Reshaping a minibinder against MraZ

The target was the transcriptional regulator MraZ from Bacteroidota: MITFIGEHTGKLDAKGRVPLPSQFKRQLNKPDESLRFVLKKSNYKQCIELHPLDSWQAMMAQLTKKLNPIFNKKHNIFLTQFSKGTVELSLDGIGRLLISKNLLDFATLDKDVVFLGVGNIIELWDKQKYDANESMLPTDEFEQLAEDIFGDTFNLYE

The starting design was a 91-residue minibinder with four helices: SEEELEEYVEELRFQVPPLEGKSDAEVLAYAALVKGYHKVQRELRKASRAGDEELRRRYRRLRRALVEVLRELGMPGLAEAVEEEAAEDEQ

Predicted structure:
Amino acid sequence: MITFIGEHTGKLDAKGRVPLPSQFKRQLNKPDESLRFVLKKSNYKQCIELHPLDSWQAMMAQLTKKLNPIFNKKHNIFLTQFSKGTVELSLDGIGRLLISKNLLDFATLDKDVVFLGVGNIIELWDKQKYDANESMLPTDEFEQLAEDIFGDTFNLYE
Amino acid sequence: SEEELEEYVEELRFQVPPLEGKSDAEVLAYAALVKGYHKVQRELRKASRAGDEELRRRYRRLRRALVEVLRELGMPGLAEAVEEEAAEDEQ
């Protein structure tokens, strides 16, 4: 299973292109020319989700097996909403993603962006929005929470 | 927002195969651990720039704890990816 982890910055050019971080290309372990993705607006965050095409197709096949869209209107509505706004693309000849205007506007991507590996997918964020979202939990509160969760397992401060 | 949280949990459980069959609490723990790891890495970079070795050691211990919890959640692939990313970041 492909697993993405790590945080890497990038810069969009004037045409909405941005290089995929080499760290994530290594985690895919495929030649650049065979890399394809489905880009999707996140339903719960103001970011773009990057799904490897193979992973997306496997996920969609499983969803279709569990749902009966021909005979169940709720399943059809769910499948439609889940797939809404997706774009399939490949990297260009120098390893860049072309982000459509629709996706740029949705995530308010400007010049500086962040790629965030969250396990199964990569999230693409506007850097300013990303930094604001991550600053909502001040460091001292995070440290206290970590001590509350893990402190009896080992001494966090030693 | 409760409905949004329930929908998020179900989507995440569906998208991440190792989370199949996990409780809502375990799914949310997965999401929090991933966010926590990235916060730890940001704090480690800050501590390194400041030369604060005590703070670096504290966050390294926290990172090890996060990896152990990922393994306990049945996420060994993510735990290995975290360890590899952390090792590369320190090189």

The site on MraZ combined several patches. Binder helix 1 lay against target Y44, M59 and F82, while helix 2 ran past target V118, I5 and the acidic E7. Helix 3 faced target F142 and F150, and helix 4 followed the target's N-terminal segment. All structures and binding effects described here came from computer prediction, not measurement.

The first mutant combined V34->K, K39->M and E43->L in helix 2. V34 had rested on target V118, K39 had touched target F142 and hydrogen-bonded to the L137 backbone, and E43 had hydrogen-bonded to target T139. The modelled interface deteriorated sharply. No reliable pose emerged, perhaps because a charge entered a hydrophobic contact while two polar links vanished, though no single change could be blamed.

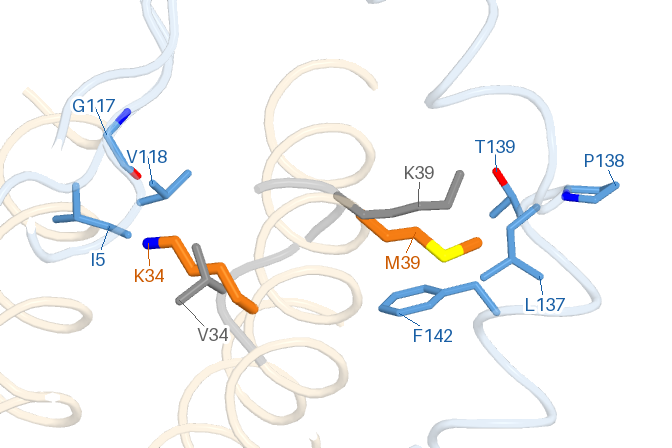
K39->M and V34->K overlaid on the earlier pose, with old side chains gray, new ones orange and target residues, including V118, L137 and F142, blue. Dashes in these pictures mark polar contacts in a single prediction; the text goes by what most predictions agree on, which may be fewer bonds.

Next came H38->N in helix 2. The histidine had nestled among target I5, G6 and L116, hydrogen-bonding to the backbones of G6 and G117. This mutant was predicted to bind far more weakly and could not be placed with confidence. Asparagine can form hydrogen bonds too, but probably lacked the shape to bridge both stretches of backbone.

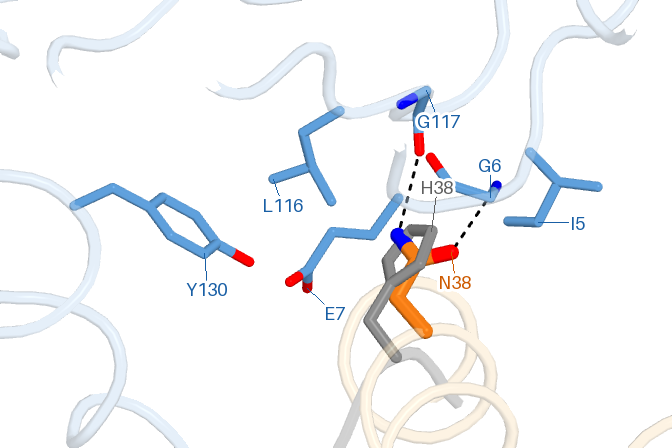
H38->N beside target I5, G6, L116 and G117.

In helix 4, E85->A trimmed a glutamate that lay against target I5 and G6. The predicted effect was negative, and the binder's position became uncertain. The old contacts offered no clear explanation, since the glutamate had made no salt bridge or hydrogen bond to the target.

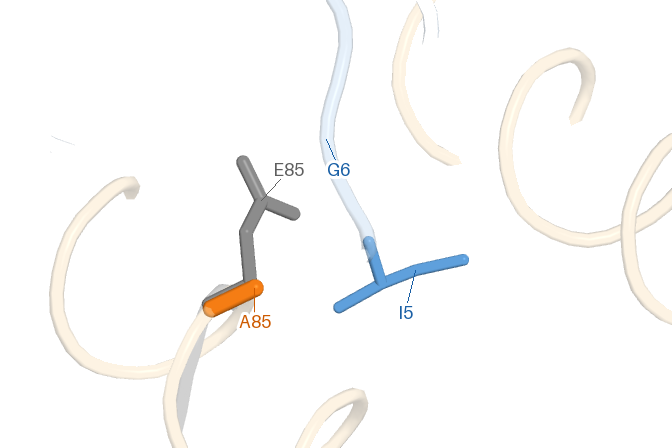
E85->A with target I5 and G6.

Another mutant joined F14->I, H38->Q and R42->E. F14 in helix 1 had touched target M59 and L63, and H38 had bridged target G6 and G117. R42 in helix 2 had formed salt bridges with target E7 and E134. Together the changes were predicted to weaken binding greatly, leaving no dependable pose. A glutamate facing two acids was a plausible cause, but either lost ring could also have mattered.

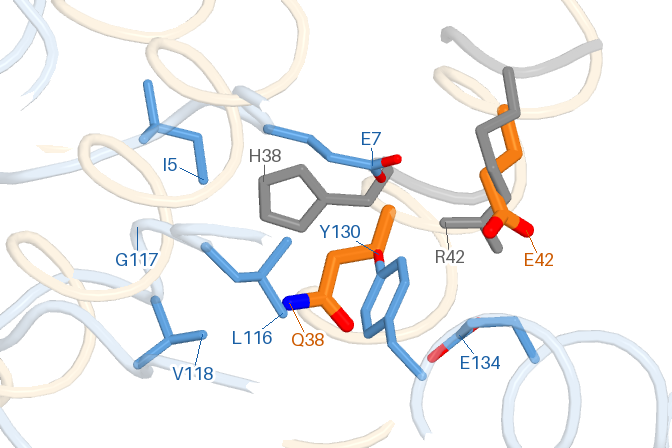
H38->Q and R42->E overlaid on the earlier pose, near target E7, G117 and E134.

R42->Q then put a neutral amide in place of that arginine, which had also hydrogen-bonded to target Y130. The predicted effect was strongly negative, with no trustworthy pose. Since glutamine brings no repelling charge, this suggested that the acidic patch needed arginine's positive charge or reach.

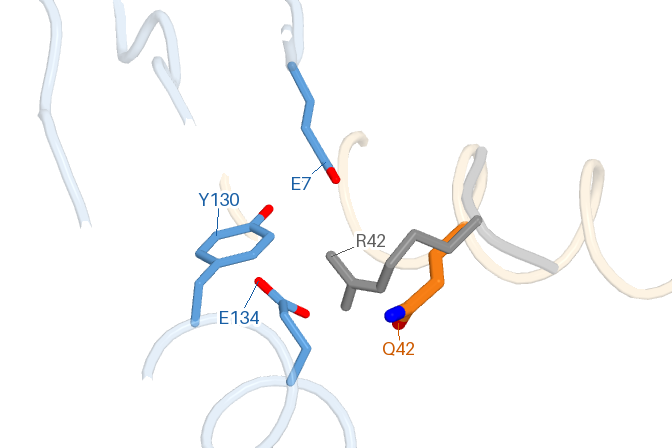
R42->Q among target E7, Y130 and E134.

Helix 3 received Y59->W, L66->I and V69->A together. Y59 had leaned on target F142 and E143, hydrogen-bonding to the latter, while L66 and V69 had met target F150. The modelled interface improved, and this mutant replaced the start as the running best. W59 gave up the hydrogen bond and lay against target T139 and F142, I66 grazed target F142 and F150, and A69 still reached F150. Binder Q15 also gained contact with target F82. A broader ring and reshaped neighbours may have fitted this aromatic patch better, but their contributions were never separated.

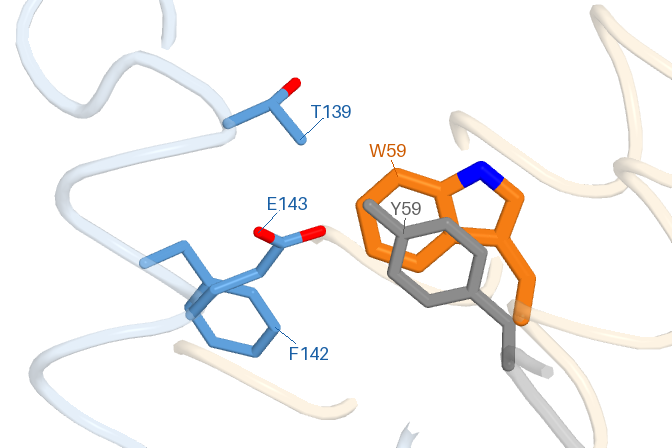
Y59->W beside target T139, F142 and E143.

The binder's own E7, in helix 1, had contacted target Y44 and made a backbone hydrogen bond to it. With E7->A, predicted binding stayed about the same, and the change was not kept. Alanine only brushed the tyrosine, so the original contact apparently contributed little.

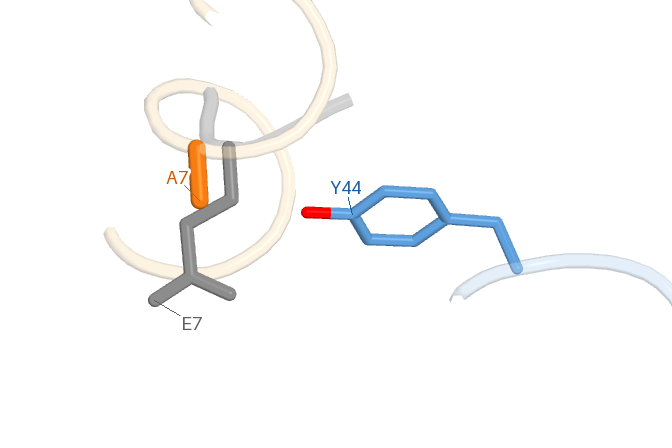
Binder E7->A next to target Y44.

A81->I enlarged a helix 4 residue that sat against target T3. The mutant was predicted to bind much more weakly. No convincing pose was found, possibly because the branched side chain kept the helix from approaching the target's N-terminal segment.

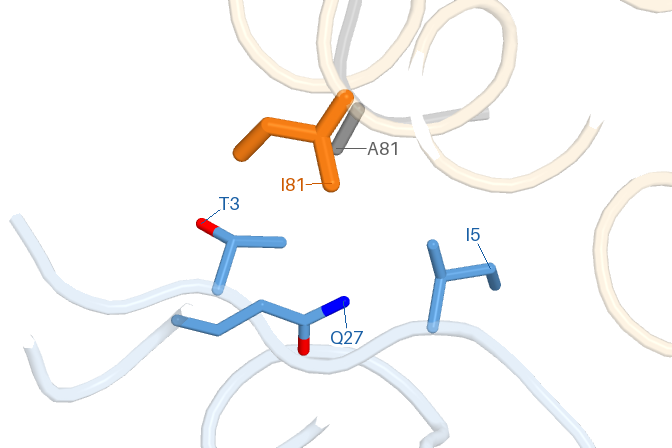
A81->I with target T3, I5 and Q27.

In the loop after helix 1, V16->G removed a side chain that touched target N120. The modelled interface deteriorated. Glycine hardly reached N120, and neighbouring binder Q15 lost its contacts with target M59 and F82. A more flexible loop may have loosened the end of the helix.

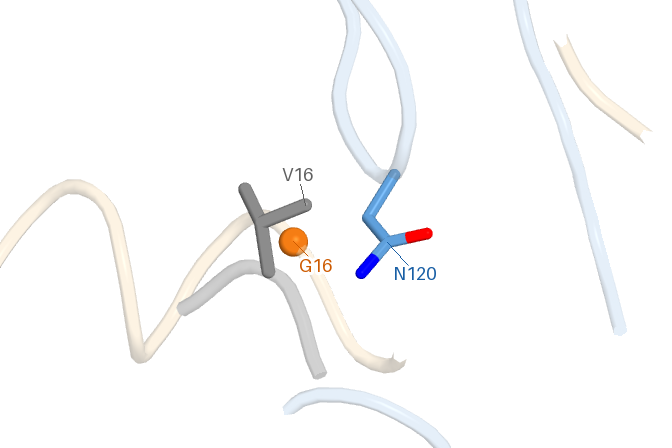
V16->G near target N120.

V82->A shortened a helix 4 side chain resting on target I5. This was predicted to strengthen binding, and it joined the running best. Alanine still met I5. Binder P18 and L78 gained contact with target I2, and L78 added a backbone-to-backbone hydrogen bond there, although binder A81 and E85 lost their contacts. The smaller residue probably let the target's N-terminal segment settle differently along the helix.

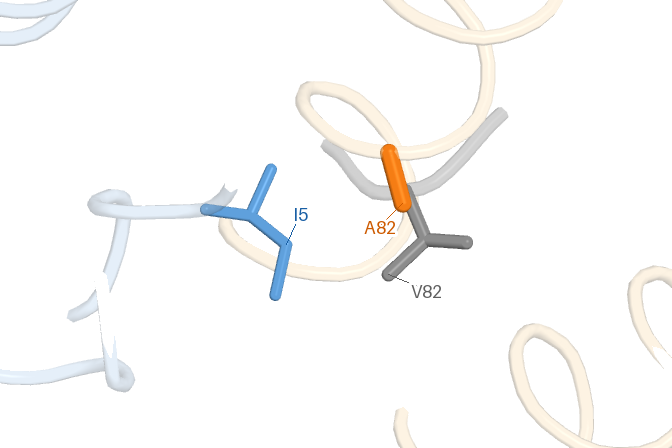
V82->A beside target I5.

In helix 2, Y30 had hydrogen-bonded to the backbone of target V118. The predicted effect of Y30->M was strongly negative. Methionine found no lasting partner, binder V16 left target N120, and the new hydrogen bond to target I2 disappeared. Losing either the hydroxyl or the ring could have been responsible.

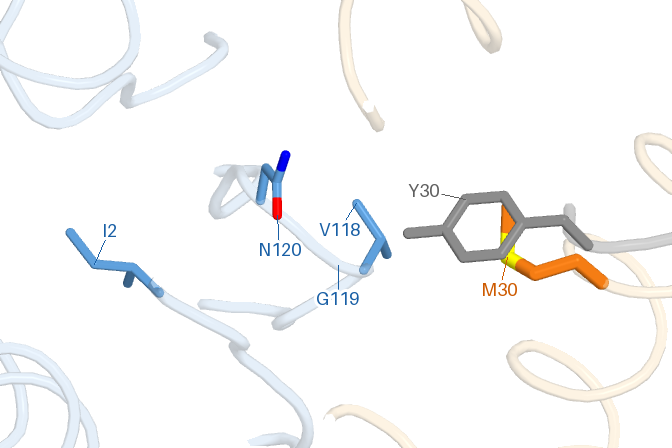
Y30->M with target I2, V118, G119 and N120.

Y30->I replaced the same tyrosine, and its link to target V118, with a branched aliphatic residue. The modelled interface deteriorated severely. Isoleucine made no consistent target contact and the binder shifted, parting binder E11 from target Y44 and binder F14 from target M59. Hydrophobic character alone seemed insufficient here.

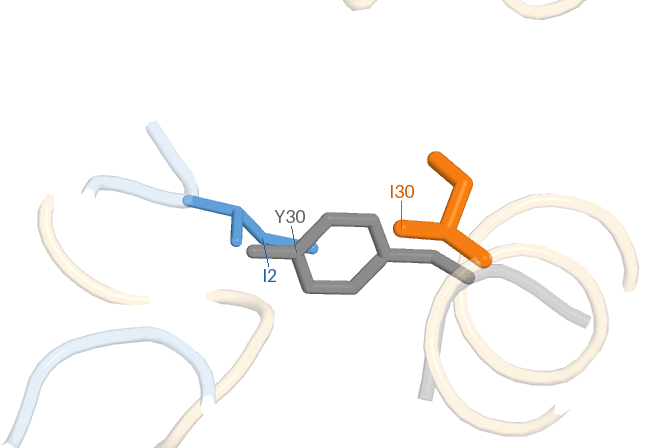
Y30->I near target I2, with the earlier binder overlaid on the mutant's pose.

Y30->F kept the ring and removed the hydroxyl that had bonded to target V118. The mutant was predicted to bind more tightly and became the running best. F30 only skimmed target V118 and G119, while binder E85 regained target G6. Taken together, the substitutions suggested that the ring mattered more than the hydrogen bond, perhaps by bracing the binder's own structure. The sparse contacts did not explain phenylalanine's advantage over tyrosine.

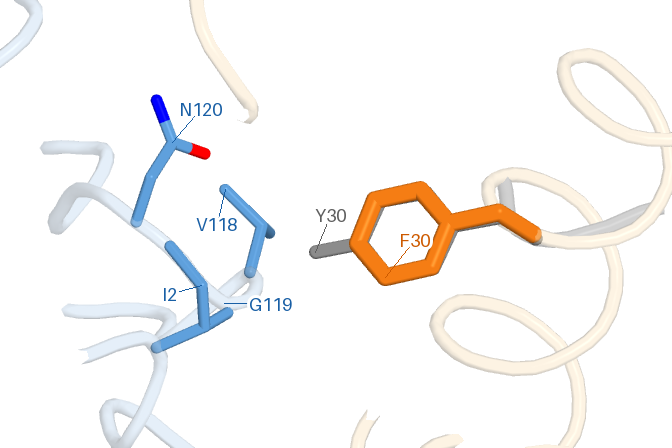
Y30->F with target I2, V118, G119 and N120.

Further along helix 2, Y37->E changed a tyrosine that lay on target I5. It was predicted to weaken binding greatly. Glutamate still touched I5, and binder Q41 and R45 gained hydrogen bonds to the target E7 backbone, but binder H38 lost contact with I5. A charge was probably a poor cover for that hydrophobic side chain, despite the added bonds.

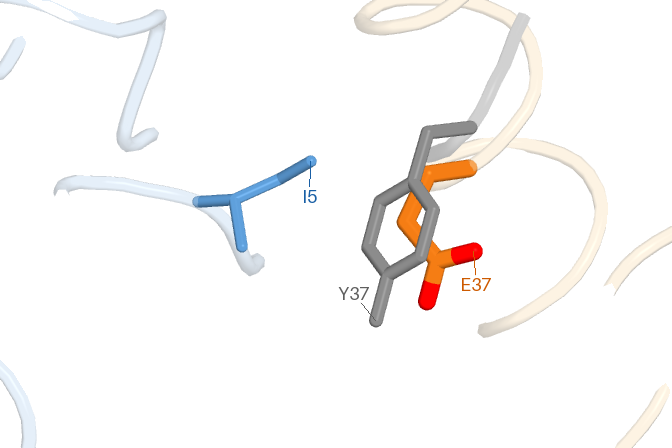
Y37->E beside target I5.

L33->E, L62->E and L78->F spanned helices 2, 3 and 4. L33 had touched target F150, and L62 had sat among target F142, A146, F150 and F154. L78 had met target I2, T3, I5 and G119. The modelled interface deteriorated drastically, with no credible pose. Burying two carboxylates against phenylalanines was likely costly, though crowding by binder F78 could not be excluded.

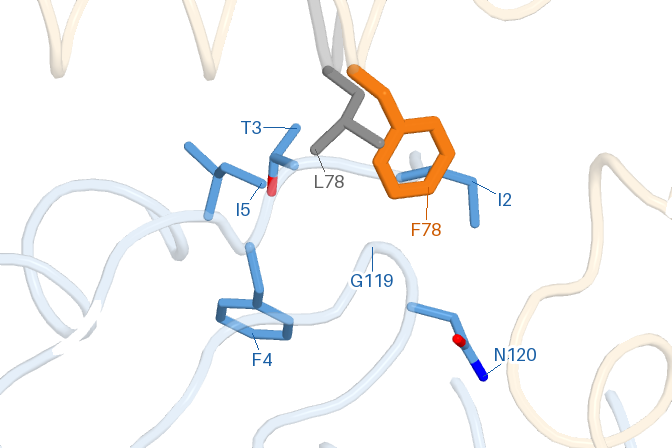
L78->F overlaid on the earlier pose, near target I2, T3, I5 and G119.

E4->D shortened a helix 1 residue that just grazed target Y44. The predicted effect was neutral, and the running best stood. Aspartate grazed Y44 too, while a few hydrogen bonds came and went elsewhere. A similar acid at the rim presumably made little difference.

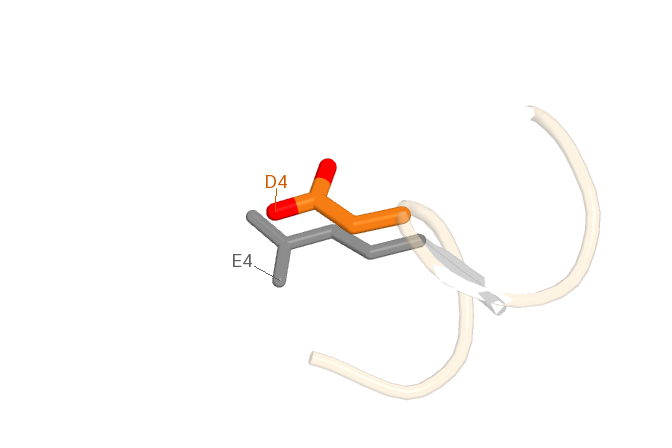
E4->D on the binder.

Q15->M altered a helix 1 residue lying against target M59 and F82. Predicted binding was essentially unchanged, so glutamine stayed. Methionine kept both contacts, reached target I121 and made a backbone hydrogen bond to target N120, while binder E85 lost target G6. The position seemed to accept either long side chain, and extra contacts brought no net benefit.

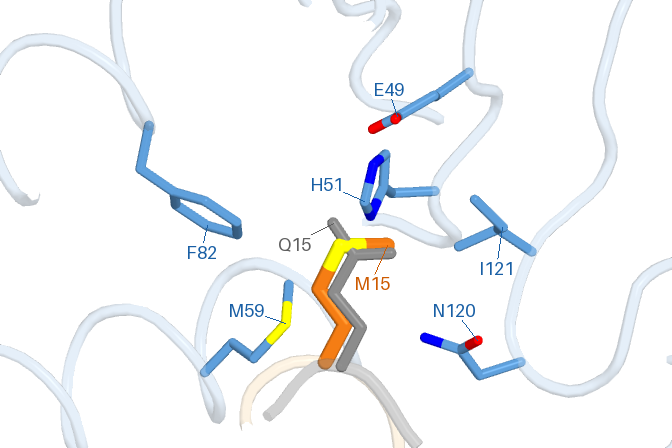
Q15->M among target M59, F82, N120 and I121.

A further mutant carried E4->Y, Y8->F and E85->I. E4 had brushed target Y44, Y8 had rested against it, and E85 had touched target G6. The combination was predicted to weaken binding. Y4 contacted target Y44 and hydrogen-bonded to its backbone, F8 stayed against it, and I85 met target I5 and Q23. However, binder H38 lost target I5, binder W59 lost target E143, and binder E43 lost its hydrogen bond to target T139. These central losses may have outweighed the peripheral gains, with no one change clearly responsible.

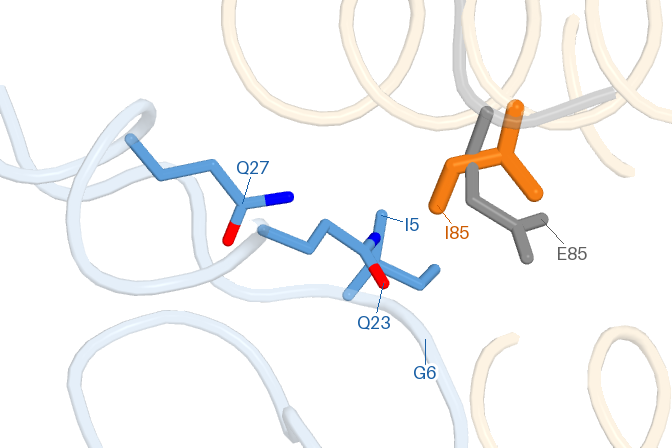
E85->I with target I5, G6, Q23 and Q27.

The best design overall carried Y30->F, Y59->W, L66->I, V69->A and V82->A. It had a confidently modelled interface and was predicted to bind far more tightly than the start. Its sequence was: SEEELEEYVEELRFQVPPLEGKSDAEVLAFAALVKGYHKVQRELRKASRAGDEELRRRWRRLRRAIVEALRELGMPGLAEAAEEEAAEDEQ

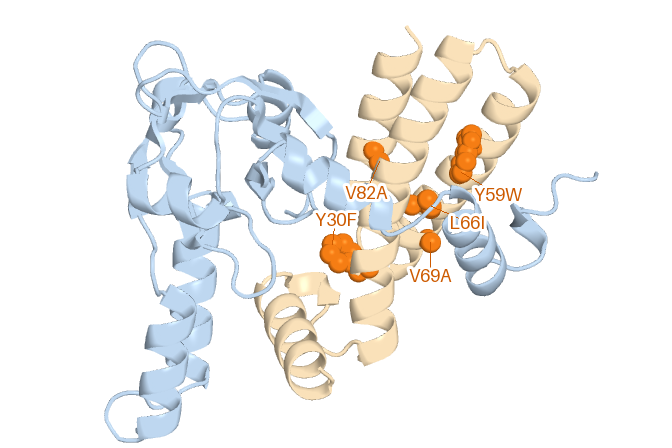
The final complex, with the target pale blue, the binder pale orange and side chains that differ from the start as orange spheres.

The predictions favored a binder anchored by helix 2, with histidine at 38 bridging the target G6 and G117 backbones, arginine at 42 facing the acids around target E7, and tyrosine at 37 covering target I5. Position 30 called for an aromatic ring, preferably phenylalanine. Against the target's F142, F150 and F154 patch, they favored hydrophobic binder residues L33, W59, L62, I66 and A69, although that evidence came only from combined changes. Along the target's N-terminal segment, small alanines at binder 81 and 82 were preferred, alongside L78 and E85, and the loop did better with valine than glycine at 16.

Binder positions 4, 7 and 15 tolerated the single changes tried. What the predictions disfavored was charge against hydrophobic patches, loss of the positive charge at 42, loss of the rings at 30 and 38, and extra bulk where helix 4 approached the target.